Designing a minibinder against archaeal NusA

The surface this binder covers is a mostly helical patch on the probable transcription termination protein NusA from Candidatus Woesearchaeota. Isoleucine and leucine side chains lie among glutamine and serine, with lysine and arginine adding positive charge.

Target sequence: MNKIKYDINLMKYMQIFESLTKARLKDCIDNEQLIFVVEENEIGKAIGKGGSNVRRLESLLNKKVKIVEFSADVRQFIRNFIMPLQVNDINEEDKVIRIFGPDTKTKGLLIGREKKNLNNLKEITRRYFDFEDIRVV

Starting minibinder, 68 residues: SDLEGLLAVIKAETMELIAKIVKDPAERADYARELRERKAKFEKAEVSPESRAEAERVSARVERLLNQ

Predicted structure:
Amino acid sequence: MNKIKYDINLMKYMQIFESLTKARLKDCIDNEQLIFVVEENEIGKAIGKGGSNVRRLESLLNKKVKIVEFSADVRQFIRNFIMPLQVNDINEEDKVIRIFGPDTKTKGLLIGREKKNLNNLKEITRRYFDFEDIRVV
Amino acid sequence: SDLEGLLAVIKAETMELIAKIVKDPAERADYARELRERKAKFEKAEVSPESRAEAERVSARVERLLNQ
Repeated sequence: MNKIKYDINLMKYMQIFESLTKARLKDCIDNEQLIFVVEENEIGKAIGKGGSNVRRLESLLNKKVKIVEFSADVRQFIRNFIMPLQVNDINEEDKVIRIFGPDTKTKGLLIGREKKNLNNLKEITRRYFDFEDIRVV
Repeated sequence: SDLEGLLAVIKAETMELIAKIVKDPAERADYARELRERKAKFEKAEVSPESRAEAERVSARVERLLNQ
């Protein structure tokens, strides 16, 4: 079991998120944008009617916000994380996760410049799942 | 504990931020009820005098905001 520790700023972000959305929060990561991972079936509550909670959060925190629904299935978690990008398939073999297609443009976006997006996906996914690698095919 | 005091101040400050942007009367009423519940629970907490004073001061500001 991985132990995640939060500094005071992250604790404040998490408190604001939970108080505003009333959604059950699993994790908060402060990267280039602020990522909130919510428990399963909490995504609607987190986003709010017409996206109202997202707008309120971004205004209060003065940061770009991404909300991701957790899933105990790593393939579904990755699908949730990479939204709105859509892919043909995601499978895992020998602890290597492979994301398939659908086209060169989407694969480029998934990987990002200098693999930035792919590395970010790996870093976040590894907080919850044990795997060797994630590859875009 | 002093962790309980810190969390109480953070929660009160959070409610202050939300009170400044939430305009819907039903939502404001829900936050006012939450504030009362937190104040009642906090009265029983063992916290430092400094934390108690700060949490109470912030909570008073929130009460004024929610009554606008």

The binder's first helix supplies mostly hydrophobic contacts, from L6 against target I8 to I21 against target R56 and L60. Its second helix adds salt bridges and a hydrogen bond. Each trial alters the working design, meaning the best sequence so far. All structures and outcomes here come from computational prediction, not measurement.

Trial 1 makes I10->E + Y31->S, and the prediction is impaired binding. Binder I10 rests against target K12 and Q15, while binder Y31 hydrogen-bonds to the backbone of target S19. The variant cannot be placed reliably. Glutamate offers less hydrophobic surface and serine much less reach, so either could be responsible.

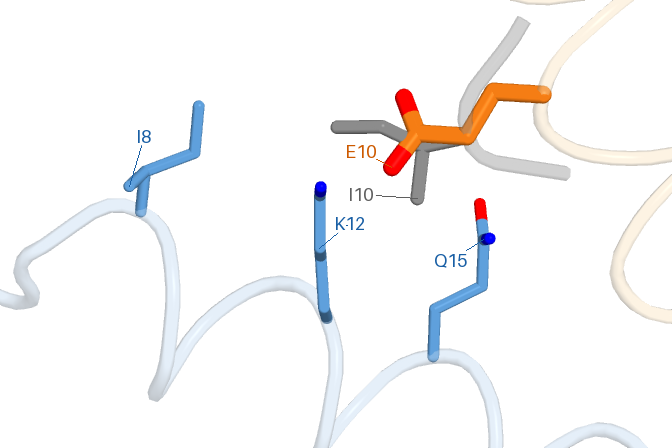
I10->E beside target I8, K12 and Q15, with the old side chain gray, the new one orange and target residues blue. These views use one predicted model apiece and draw its polar contacts as dashes; some don't hold up in repeat predictions, and the text doesn't count them.

In trial 2, L7->K + I18->V seems, as modelled, strongly unfavorable to binding. On the first helix, L7 only grazes target M11, but I18 sits against target S19 and L20. The new binding geometry is uncertain. Shortening I18 may loosen a close fit, though its effect cannot be separated from the lysine's.

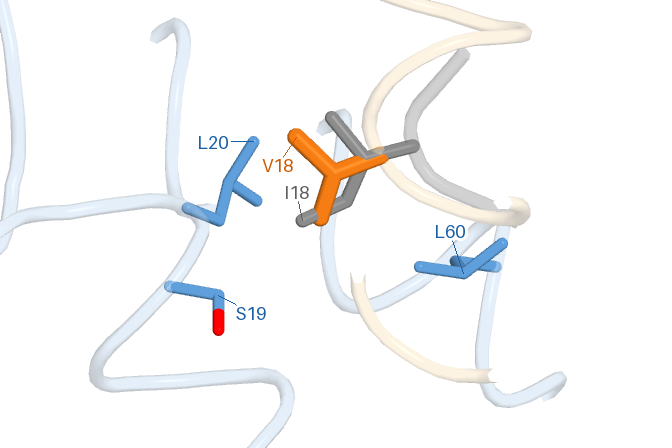
I18->V with target S19, L20 and L60.

Trial 3 tests T14->A, and computed affinity improves over the working design. This residue, midway along the first helix, touches target Q15 and I16 both before and after, while binder K11 loses its contact with target Q15. Alanine is smaller, favors helices and has no hydroxyl to bury, any of which might suit this spot. The substitution is carried forward.

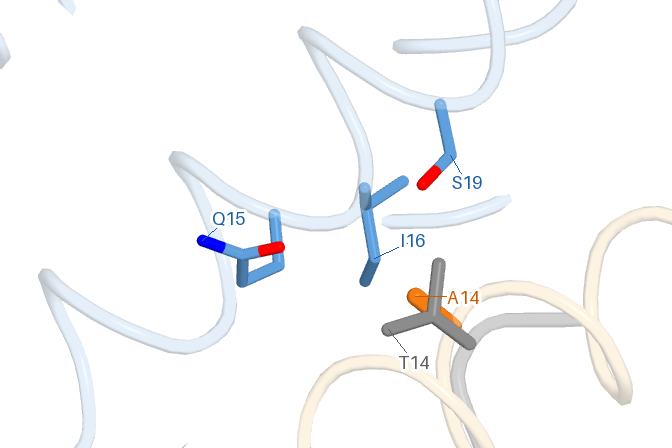
T14->A with target Q15, I16 and S19.

In trial 4, Y31->F is expected to make the binder far inferior to the working design. Phenylalanine keeps the ring at this second-helix position but lacks the hydroxyl, and the variant finds no dependable placement. The likely cost is the hydrogen bond to the backbone of target S19, which a bare ring cannot replace.

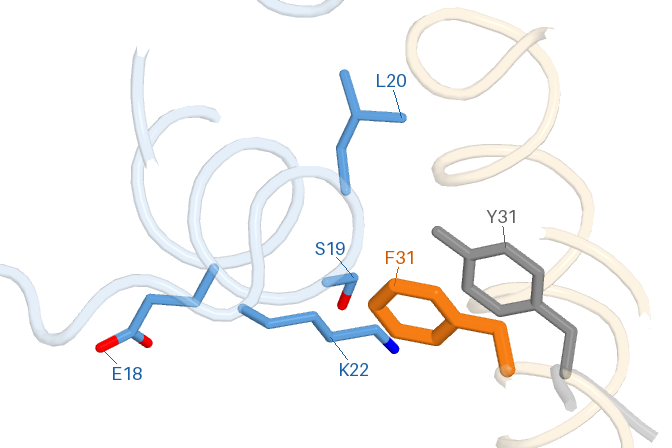
Y31->F laid onto the earlier design's pose, with target E18, S19, L20 and K22.

Trial 5 introduces I21->A, which is predicted to lower binding sharply. Binder I21 lies against target R56 and L60, and without it the complex becomes uncertain. Leucine and the carbon stem of arginine both offer hydrophobic surface, which alanine is probably too short to cover.

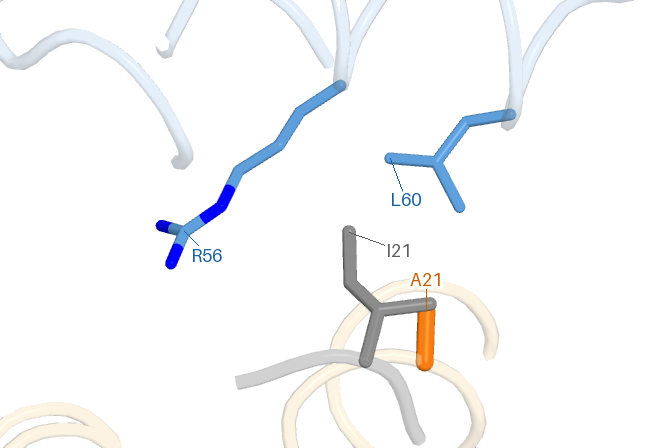
I21->A with target R56 and L60.

Trial 6, V47->I, is a large loss for modelled binding. V47 sits in a binder loop with no consistent target contact, and the variant's position on the target is unresolved. The contacts do not explain this result.

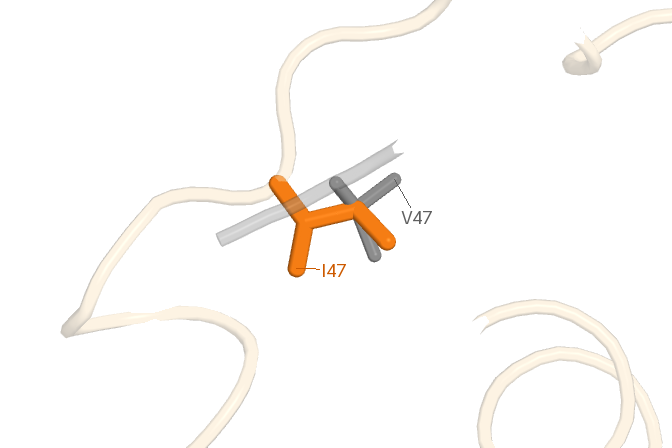
V47->I laid onto the earlier design's pose, with no target residue close enough to draw.

For trial 7, L6->K + I21->V, the prediction is greatly impaired binding. Binder L6 leans on target I8, whereas lysine makes no lasting contact. Valine at 21 still reaches target R56 and L60, and binder K11 regains target Q15. The lost hydrophobic contact is a plausible cause, but the smaller valine may also contribute.

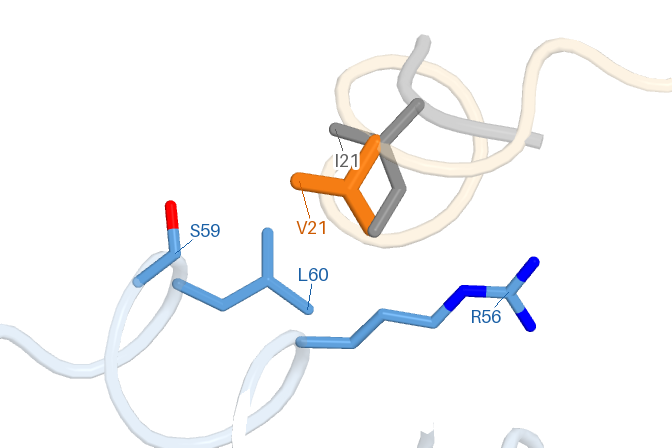
I21->V with target R56, S59 and L60.

In trial 8, A14->K + I21->L appears highly unfavorable to predicted binding. No trustworthy arrangement emerges. Lysine may crowd the place where alanine meets target Q15 and I16, and leucine's different branching may fit target R56 and L60 less well. Neither is tested alone.

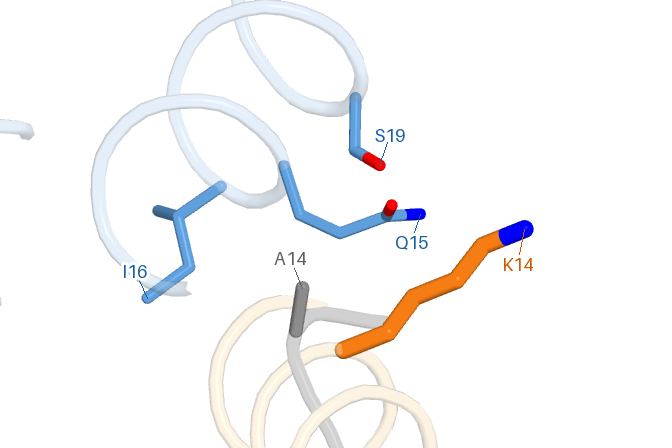
A14->K with target Q15, I16 and S19.

Trial 9 makes E13->S, and computed affinity declines relative to the working design. Binder E13 only brushes target K12, and serine has no regular partner. Elsewhere, binder L6 loses target I8 while binder K11 picks up target Q15. Glutamate may help through loose charge attraction or by stabilizing the first helix.

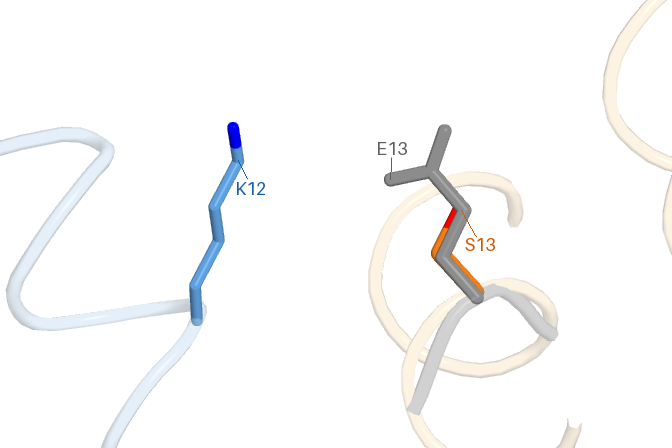
E13->S with target K12.

In trial 10, L7->R is expected to leave the binder about on par with the working design. By now binder L7 rests against target M11, and arginine does too, presumably through its carbon stem. Binder K11 also meets target Q15. With no clear advantage to the change, leucine stays.

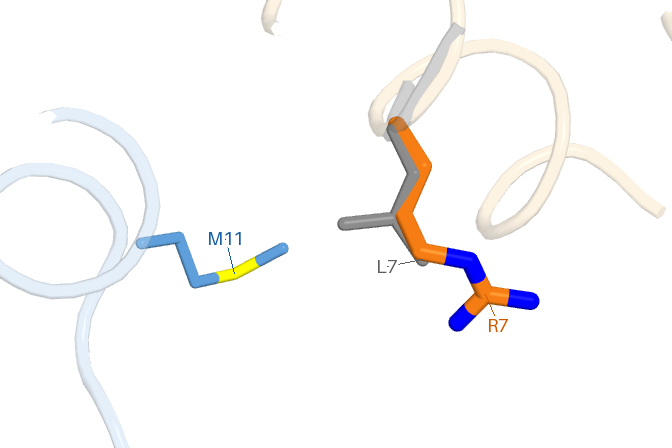
L7->R with target M11.

Trial 11 introduces E27->D + E34->W, which is predicted to lower binding steeply. On the binder's second helix, E27 forms a salt bridge with target R56, and E34 with target K22. Aspartate shortens the former's reach and tryptophan removes the latter's charge. Either might matter, and the variant's contacts are too uncertain to tell.

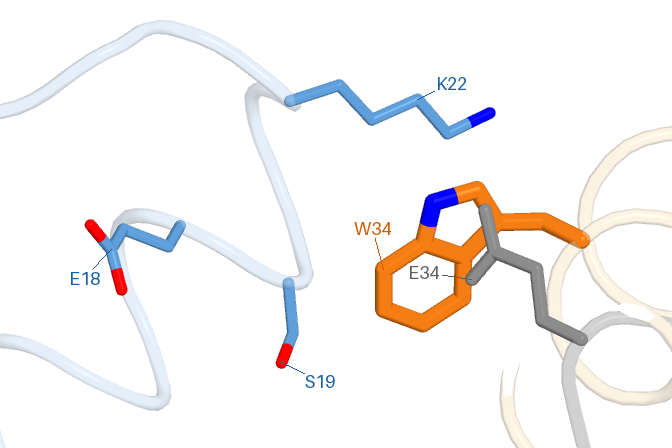
E34->W with target E18, S19 and K22.

Trial 12, A8->Q + A14->T, is a major loss for modelled binding. Binder position 8 has no persistent contact either way, and threonine still meets target Q15 and I16. Binder K11 and Y31 gain packing against target Q15 and S19, respectively, but binder I10 loses target M11 and binder L17 loses target I16. Together with trial 3, this suggests that bulk at 14 disturbs neighboring contacts, although glutamine may add to the damage.

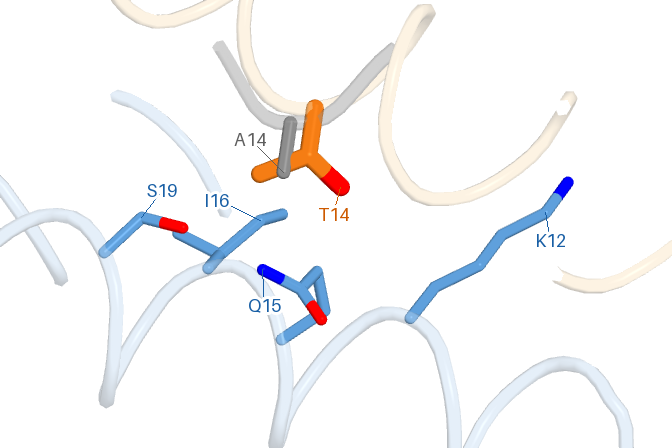
A14->T with target K12, Q15, I16 and S19.

For trial 13, E13->D + E27->Y, the prediction is severely impaired binding. The complex is poorly defined. Tyrosine cannot keep the salt bridge to target R56, while aspartate, near target K12, is shorter and less helix-friendly than glutamate. Both could play a part.

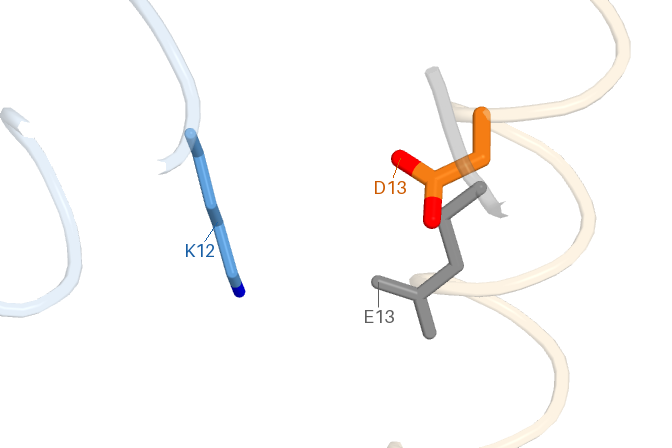
E13->D laid onto the earlier design's pose, with target K12.

In trial 14, I10->Q + E27->W looks very unfavorable to computed binding. Binder I10 now nestles among target M11, K12 and Q15, where polar glutamine may fit badly, and tryptophan removes the charge facing target R56. With no settled placement for the variant, the blame cannot be divided.

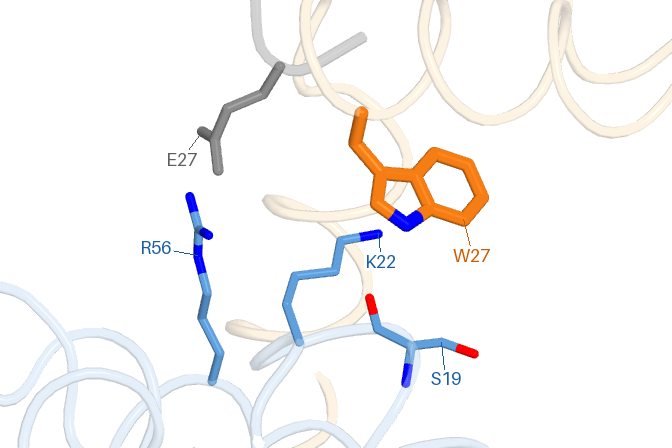
E27->W laid onto the earlier design's pose, with target S19, K22 and R56.

Trial 15 tests E34->F, and computed affinity falls below that of the working design. Phenylalanine trades the salt bridge with target K22 for packing against target S19. Binder Y31 moves its hydrogen bond from the backbone of target S19 to that of L20, also settling against that leucine, and binder K11 gains target Q15. These contacts apparently fail to repay the lost charge pair.

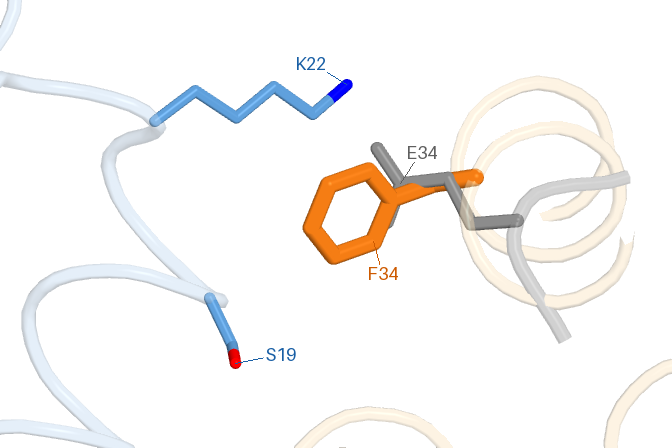
E34->F with target S19 and K22.

In trial 16, E34->D + V62->A is expected to make the binder superior to the working design. Aspartate keeps the salt bridge with target K22, while position 62, on the binder's third helix, has no stable target contact before or after. Binder Y31 and K11 rearrange as in trial 15. Gaining those contacts while keeping the charge may explain the improvement, but neither substitution is isolated. Both are kept.

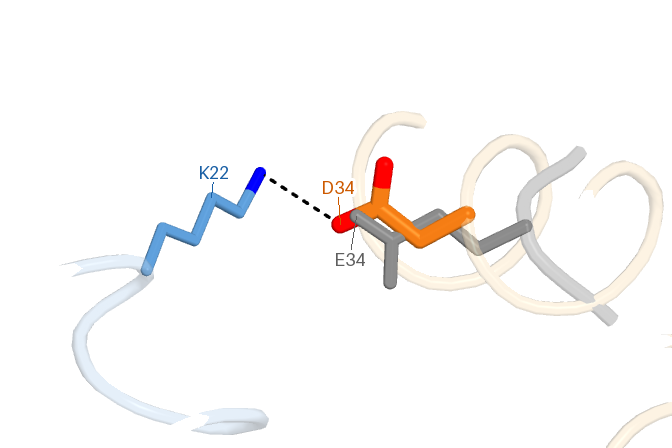
E34->D with target K22.

The best design overall carries T14->A + E34->D + V62->A and is predicted to bind far better than the start. Its modelled interface also includes a hydrogen bond from binder R38 to target S19.

Final sequence: SDLEGLLAVIKAEAMELIAKIVKDPAERADYARDLRERKAKFEKAEVSPESRAEAERVSARAERLLNQ

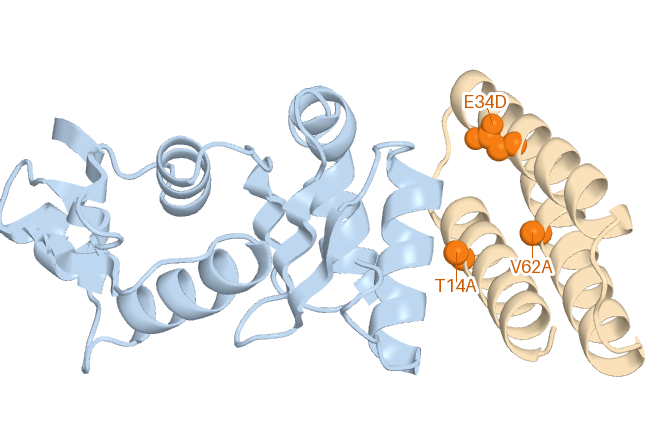
The whole final complex, with the target pale blue, the binder pale orange and side chains that differ from the start as orange spheres.

Against this target, the predictions favor a first helix with a hydrophobic face: binder L6 on target I8, I10 among target M11, K12 and Q15, L17 on target I16, I18 on target S19 and L20, and I21 on target R56 and L60. Size matters by position, with small alanine preferred at binder 14 and larger isoleucine at 21. Support for the rest of that face comes only from contacts or paired substitutions. Binder position 7 accepts leucine or arginine, and 13 does better with glutamate than serine.

On the second helix, the predictions favor tyrosine at 31 to hydrogen-bond to the target backbone, an acid at 34 facing target K22 and, less directly tested, glutamate at 27 facing target R56. They argue against swapping those acids for aromatic rings, removing the tyrosine's hydroxyl, or assuming that a mild change away from the interface, such as binder V47->I, is harmless.